Q: The target is a transcription elongation factor GreA/GreB C-terminal domain-containing protein from Flavobacteriaceae, with this sequence: MKYKRLQVEKEEYAVLKQLLHLEGPALASSMPKHLYKLQAELREANVLNEADMVDDVVRLNSLVTISTMDNSWTNTFRLVLPTKSNAKEKKISVLLPMGAAVLGYAKGDPIQWEFPGGIKELKVVDVVQHTTQEK

The starting minibinder is: NRIERELRRLLRRLERRYEELRERQYELDKKVGDGGGTEEDKRERNRVFDESLEVGEAIIKVRFLIREVRAQ

The two are predicted to dock like this:
Amino acid sequence: MKYKRLQVEKEEYAVLKQLLHLEGPALASSMPKHLYKLQAELREANVLNEADMVDDVVRLNSLVTISTMDNSWTNTFRLVLPTKSNAKEKKISVLLPMGAAVLGYAKGDPIQWEFPGGIKELKVVDVVQHTTQEK
Amino acid sequence: NRIERELRRLLRRLERRYEELRERQYELDKKVGDGGGTEEDKRERNRVFDESLEVGEAIIKVRFLIREVRAQ
């Protein structure tokens, strides 16, 4: 992990905390493991002003490319808030295992995907930031 | 209330389907990663992944609806 802990912009951090706080009441059971992991990582995150944010870290609206360590599978998606989710356009909610696993990680970092059969290590191959004024 | 109960029932079905797709993706990923997978196995891995994205989107939308119903 290039930066040792998540790198998160302060306004995005506030939105993510609120989002995770709201998820508890909607769940029929305990919070899923991937959301517990994200919550724990956010508690230890380096929270930065926009001016100090590094450009190689996965953010909300980033276009992210991930691959298996052997490069046999590669996928590109845009990380979004739940209200912007769109599977056909490859806009993946930060609340799904795939999205939660990449938030705040840098290009070149290993990431952990949780499956019923175990944990699979993948890598962040590329991060392209979204430049619109609408975050 | 009845609407919330029906939505939670739907949510459980979607979560079960999502888990099934994730389990299949894991198995196919191991098969292809070991160098034993066919081109059909690689296509199936992509189809399973794409379906998991659709089911995941549905889960997100249903959870949103549950929150809206509870806020009433």

All structures and effects on binding here are computer predictions, not measurements.

What does p.Arg67Gln do in the binder's second helix?

A: Predicted affinity falls. Arg67 forms a salt bridge with target Glu23 and lies against Leu22 and Ala26, while the shorter, neutral glutamine only grazes target Leu27. Losing the charge pair probably contributes, though contacts also shift elsewhere along the helix. The starting sequence remains the working design.

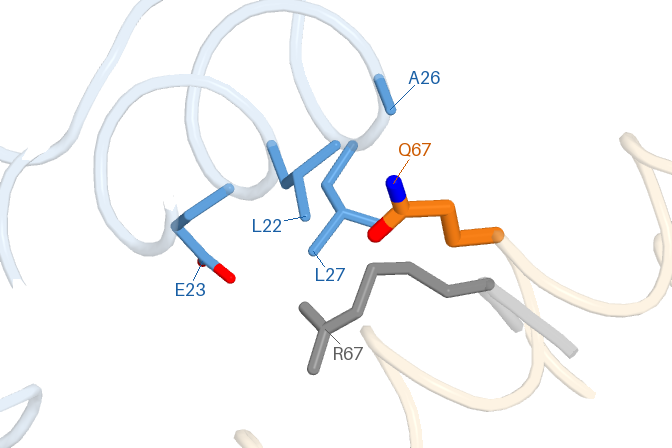
The p.Arg67Gln site, with the old side chain in gray, the new one in orange and target Leu22, Glu23, Ala26 and Leu27 in blue. The close-ups each come from a single predicted structure, whose polar contacts are dashed; the discussion ignores those that don't recur across predictions.

Q: What about p.Tyr26Phe, in the first helix?

A: Computed binding stays about level. Either ring rests against target Phe115, Gly117 and Gly118, which suggests that the tyrosine hydroxyl adds little. The working design keeps Tyr26.

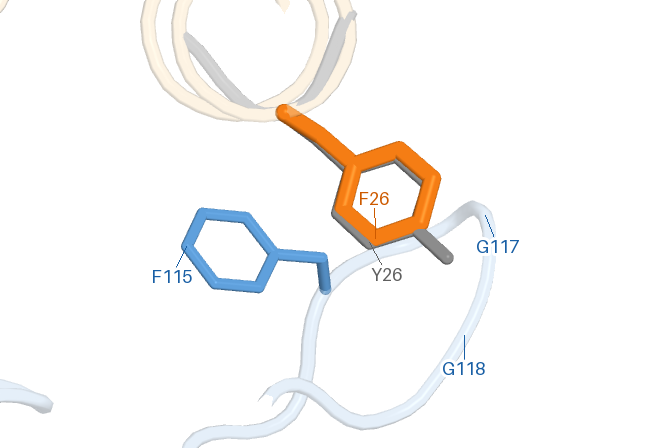
The mutation p.Tyr26Phe beside target Phe115, Gly117 and Gly118.

Q: How does p.Asp29His fare, a turn further along?

A: Predicted affinity rises sharply, and this mutant becomes the working design. Aspartate hardly reaches target Lys120, whereas histidine settles against Trp73, Trp113 and Lys120. A largely neutral ring plausibly suits these tryptophans better than a carboxylate, which prefers to stay in water. Nearby, binder Gln25 also gains contact with target Trp113.

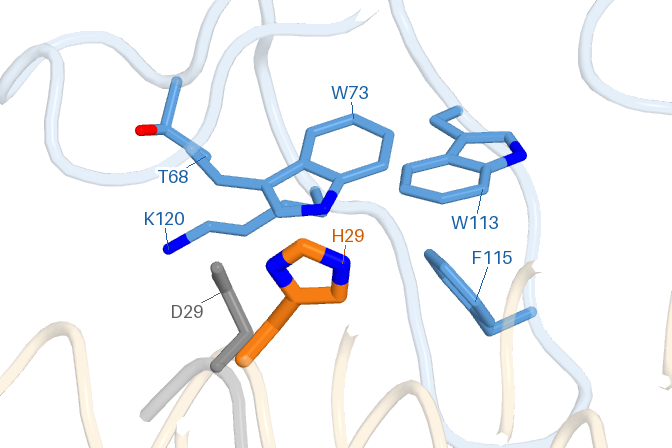
The mutation p.Asp29His among target Thr68, Trp73, Trp113, Phe115 and Lys120.

Q: With His29 in place, what comes of p.Ile60Asn/p.Arg63Val/p.Arg70Val in the second helix?

A: The modelled interaction gets weaker, so none is kept. Ile60 sits against target Leu96, but the polar asparagine only skims that residue, Pro82 and Ser93. Both arginines have marginal contacts in the working design, and the valines make no lasting ones. Lost hydrophobic packing at position 60 is a reasonable guess, but the three effects cannot be separated here.

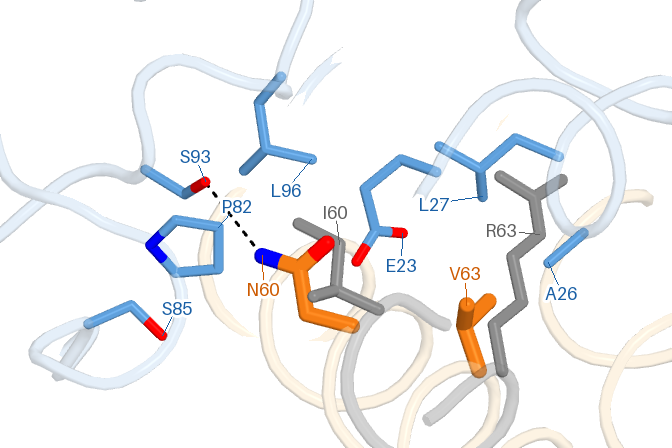
The mutations p.Ile60Asn/p.Arg63Val with target residues including Glu23, Leu27, Pro82, Ser93 and Leu96.

Q: Back in the first helix, what does p.Arg22Met do?

A: It is about equal by the score and is not adopted. Arg22 lies along target Pro97, Phe115 and Pro116 and hydrogen-bonds to the Glu114 backbone. Methionine gives up that bond and Pro97, keeps the other two and adds target Trp113. The new nonpolar contact may offset the losses.

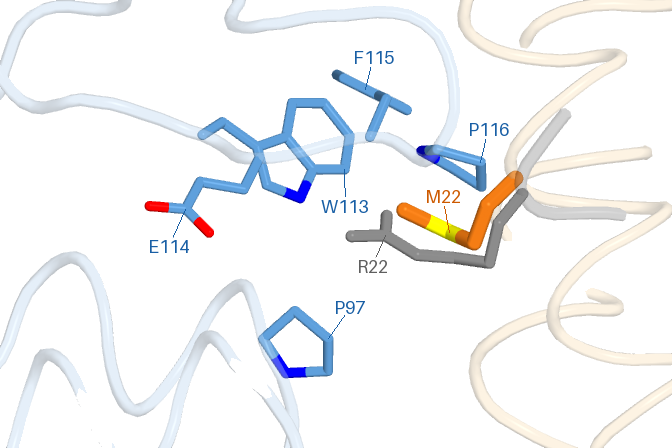
The mutation p.Arg22Met near target Pro97, Trp113, Glu114, Phe115 and Pro116.

Q: And p.Gln25Trp, on the same face of that helix?

A: Computed binding goes down, so Gln25 stays. Glutamine contacts target Trp113 and Phe115, while tryptophan contacts Thr68, Trp73 and Phe115. Meanwhile, binder Arg22 loses target Pro116, and binder Tyr26 loses target Gly117 and Gly118. In this setting the bulky ring seems to find room at its neighbours' expense.

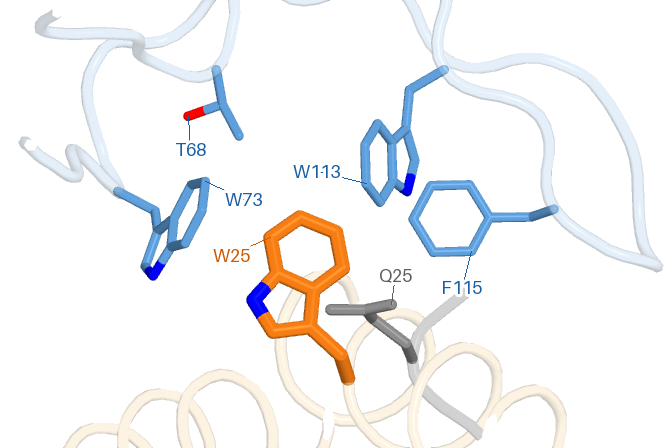
The mutation p.Gln25Trp with target Thr68, Trp73, Trp113 and Phe115.

Q: What happens with p.Arg45Leu in the second helix?

A: Predicted affinity hardly moves, and the working design is unchanged. Arginine hydrogen-bonds to both the backbone and side chain of target Ser72 and leans on Trp73. Leucine retains only the Trp73 contact. The hydrogen bonds appear dispensable, or new contacts, such as binder Val32 with target Trp73, make up for them.

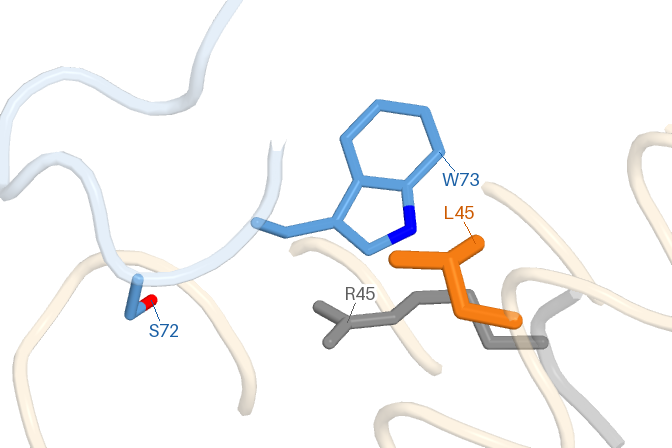
The mutation p.Arg45Leu next to target Ser72 and Trp73.

Q: What about p.Arg70Phe, near the binder's C-terminus?

A: The modelled interaction is much the same, so Arg70 remains. Arginine only brushes target Ala26 and Leu27, and phenylalanine finds no stable partner. This position probably lies too far toward the rim for a hydrophobic ring to help.

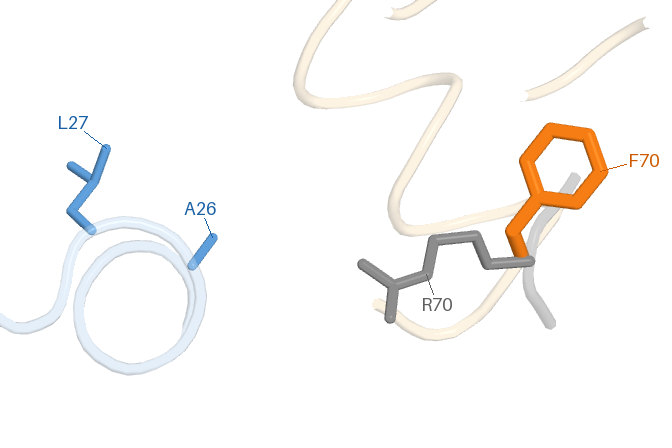
The mutation p.Arg70Phe with target Ala26 and Leu27.

Q: Returning to binder position 22, how does p.Arg22Asp fare?

A: It is expected to reduce affinity greatly and is dropped. The binder can no longer be placed reliably on the target, so there are no new contacts to read. Since methionine is tolerated, losing the positive charge is unlikely to be the whole reason. A short, negative side chain probably cannot cover target Phe115 and Pro116 as the longer ones do.

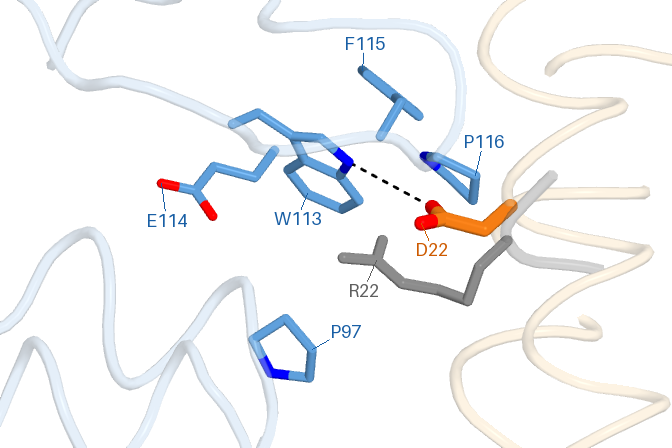
The p.Arg22Asp site with target Pro97, Trp113, Glu114, Phe115 and Pro116.

Q: What does p.Leu53Phe do in the middle of the second helix?

A: Computed binding goes down steeply, and Leu53 stays. Leucine rests on target Ile92, and phenylalanine keeps that contact while adding Met98. Binder Arg45 loses a hydrogen bond to target Ser72, but that loss is tolerated in other mutants. The contacts do not explain the drop, though the rigid ring may fit poorly.

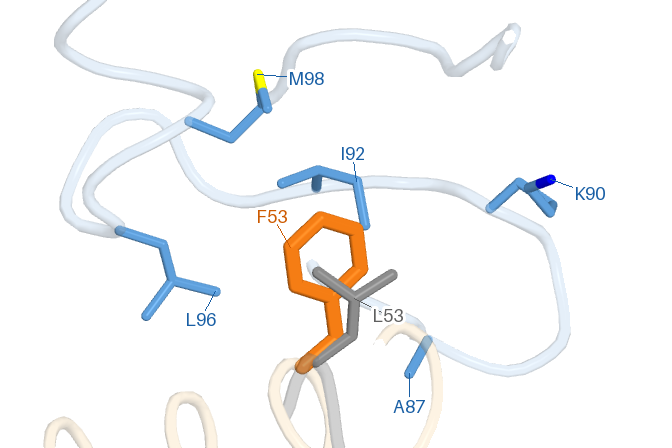
The mutation p.Leu53Phe among target Ala87, Lys90, Ile92, Leu96 and Met98.

Q: And p.Tyr18Lys in the first helix?

A: That mutant is inferior by the score and is set aside. Tyrosine lies against target Pro97, while lysine makes no persistent contact. Aromatic rings often pair well with proline, and a flexible, charged chain is probably a poor substitute.

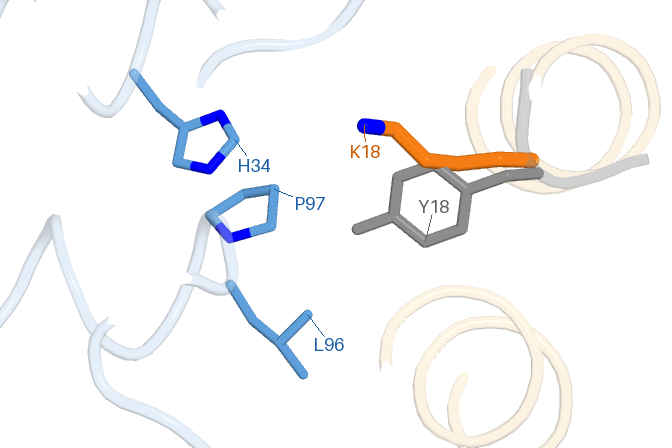
The mutation p.Tyr18Lys near target His34, Leu96 and Pro97.

Q: What comes of changing both helices with p.His29Asn/p.Glu54Met/p.Glu57Asp?

A: Predicted affinity falls a long way, and none is carried forward. Asn29 has only glancing contacts in place of histidine's packing against target Trp73, Trp113 and Lys120. Met54 touches target Ala87 and Lys88 but gives up glutamate's salt bridge to Lys88. Asp57 hydrogen-bonds to target Ser85 instead of the Ala87 backbone. The earlier gain from His29 makes its removal a likely cause, though the other mutations may share the blame.

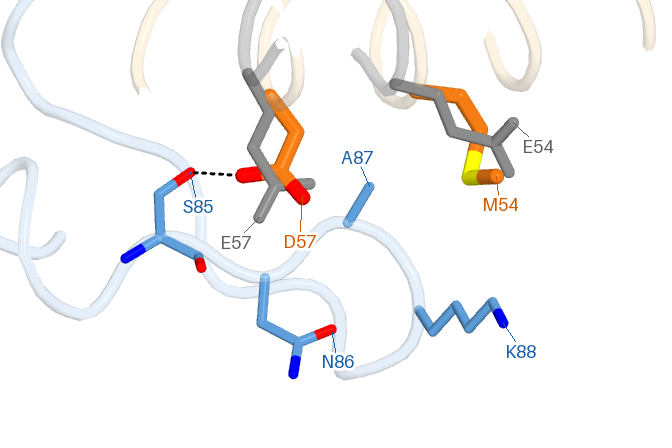
The mutations p.Glu54Met/p.Glu57Asp beside target Ser85, Asn86, Ala87 and Lys88.

Q: How about p.Arg45Lys/p.Glu57Phe/p.Arg63Lys, all in the second helix?

A: The modelled interaction gets far weaker, with no trustworthy binding arrangement, so the working design stands. There, Arg45 hydrogen-bonds to target Ser72, Glu57 hydrogen-bonds to the backbone of target Ala87, and Arg63 is only loosely engaged. Both lysines preserve charge, which casts suspicion on the bulky Phe57, whose ring cannot form that bond, but no mutant tests it alone.

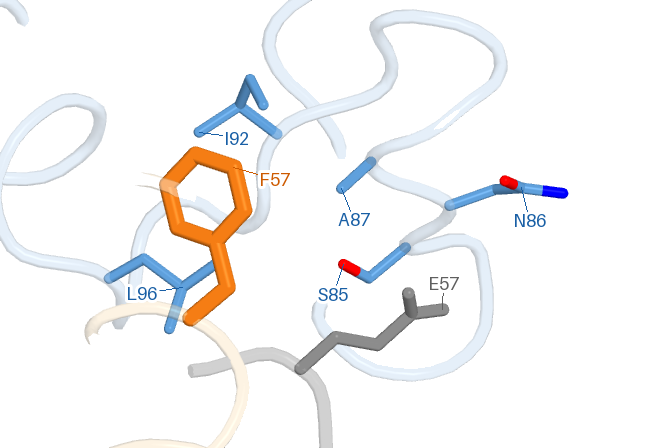
The p.Glu57Phe site with target Ser85, Asn86, Ala87, Ile92 and Leu96.

Q: In the first helix, what does p.Arg22Ile/p.Tyr26His/p.His29Asn do?

A: It is far inferior by the score and is discarded. The original residues together cover target Trp73, Trp113, Phe115 and Pro116, while the mutant's placement is too uncertain to describe. A branched side chain at 22 and smaller, polar ones at 26 and 29 may leave this surface poorly covered, but their individual effects are unknown.

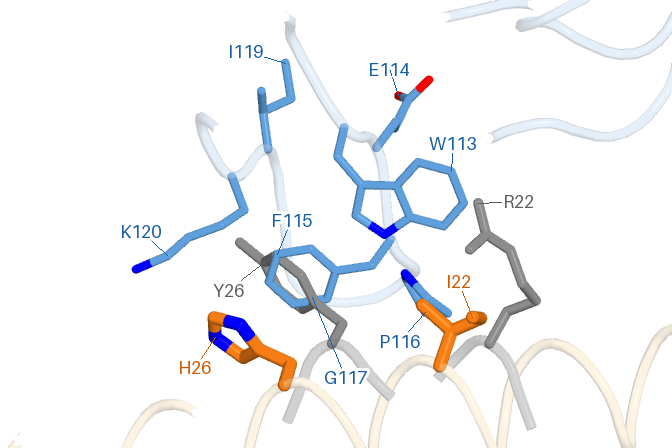
The p.Arg22Ile/p.Tyr26His sites with target residues including Trp113, Phe115, Pro116 and Gly117.

Q: And p.Arg22Met/p.Gln25Trp/p.Gly33Ser, in the same helix?

A: Computed binding goes up, and all three join His29 in the working design. Met22 lies against target Trp113, Phe115 and Pro116. Trp25 keeps glutamine's contacts with target Trp113 and Phe115 and adds Thr68, Trp73 and Lys120. Ser33 hydrogen-bonds to target Asp70, which glycine scarcely reaches. Binder His29 shifts from target Trp73 to Thr68, and binder Tyr26 loses target Gly117 and Gly118.

Alone, Met22 is neutral and Trp25 is unfavourable, and Ser33 is never tested singly. Methionine may help the large ring settle, or serine may steady the helix, but the credit belongs to the combination.

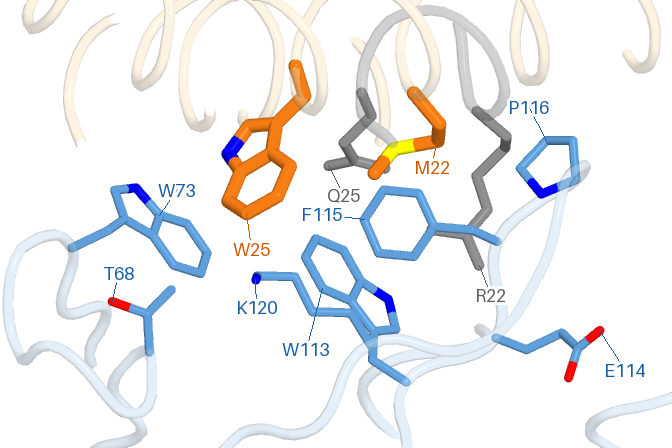
The mutations p.Arg22Met/p.Gln25Trp among target residues including Thr68, Trp73, Trp113, Phe115, Pro116 and Lys120.

Q: From there, what happens with p.Asp34Glu/p.Gly36Ile/p.Ile60Val?

A: Predicted affinity is essentially unchanged, and none is kept. Binder positions 34, ending the first helix, and 36, in the loop, have no lasting target contact before or after. Val60 keeps target Leu95 but loses Leu96, so a smaller hydrophobic residue seems acceptable. The bond from binder Ser33 to target Asp70 also disappears, suggesting that it is not essential.

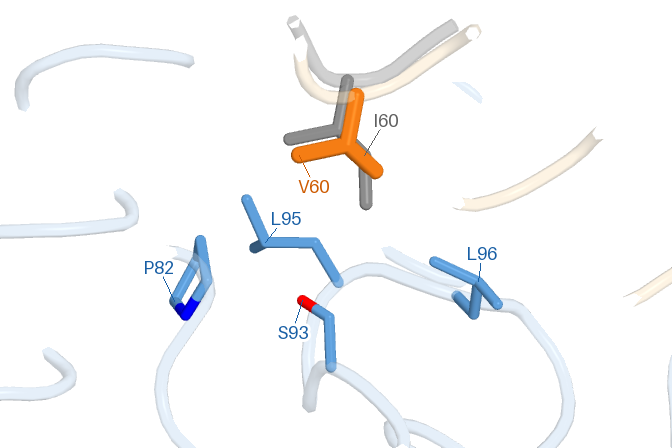
The mutation p.Ile60Val near target Pro82, Ser93, Leu95 and Leu96.

Q: What does p.Asn46Asp do in the second helix?

A: Computed binding holds steady, and Asn46 stays. Both side chains hydrogen-bond to target Trp73, presumably through an oxygen that accepts from the indole NH, so the added charge seems to matter little.

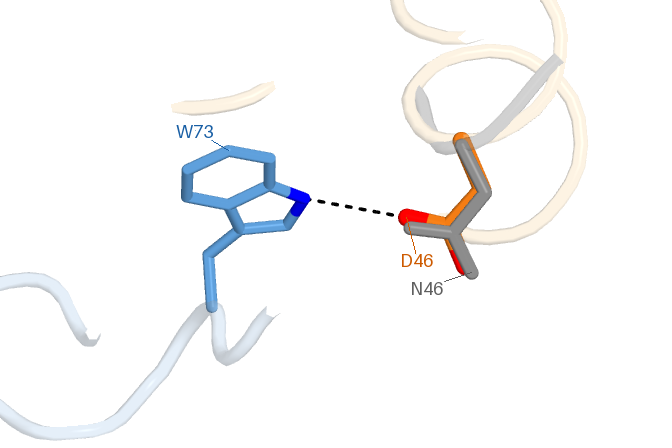
The mutation p.Asn46Asp beside target Trp73.

Q: How does p.Trp25His fare in the first helix?

A: The modelled interaction gets much weaker, so Trp25 is retained. Tryptophan spans target Thr68, Trp73, Trp113, Phe115 and Lys120, whereas histidine reaches only Trp73. Binder Glu19 also loses target Pro116. Alongside Met22 and Ser33, the larger ring appears to be important for bridging this patch, even though glutamine does better alongside Arg22 and Gly33.

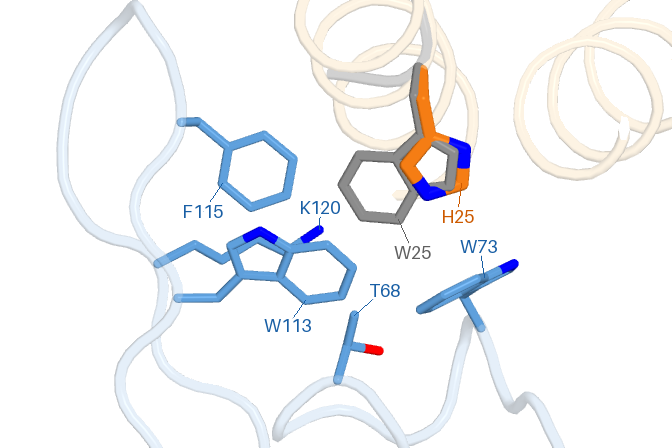
The mutation p.Trp25His among target Thr68, Trp73, Trp113, Phe115 and Lys120.

Q: Which design comes out best overall?

A: The one carrying p.Arg22Met/p.Gln25Trp/p.Asp29His/p.Gly33Ser. Its predicted affinity is far above that of the start, and its interface is modelled with confidence. Its sequence is: NRIERELRRLLRRLERRYEELMERWYELHKKVSDGGGTEEDKRERNRVFDESLEVGEAIIKVRFLIREVRAQ

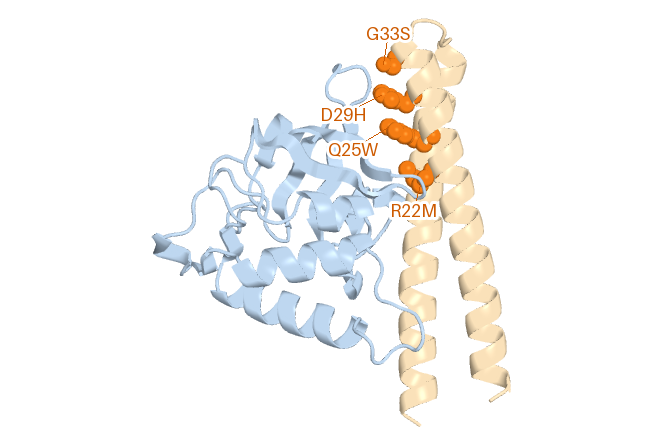
The whole final complex, with the target in pale blue, the binder in pale orange and the side chains that differ from the start as orange spheres.

Q: So what does this target want from a binder?

A: The predictions favor covering the patch around target Trp73, Trp113, Phe115 and Lys120 with the binder's first helix. That means histidine at 29, a long side chain such as methionine or arginine at 22, and tryptophan at 25 when accompanied by Met22 and Ser33. They also favor keeping Tyr18 against target Pro97, while either tyrosine or phenylalanine serves at 26.

On the second helix, they favor leucine at 53 against target Ile92, arginine at 67 near target Glu23, and probably an aliphatic residue at 60 and hydrogen-bond acceptors at 46 and 57. Binder Phe49 contacts target Trp73, Asn75, Met98 and Trp113, but is never varied. Binder positions 34, 36, 45 and 70 appear more tolerant.

The predictions argue against aspartate at 22, lysine at 18, phenylalanine at 53, glutamine at 67 and shrinking Trp25 to histidine. Asparagine at 29 or 60 and phenylalanine at 57 also look worth avoiding, though that evidence comes only from combined mutations.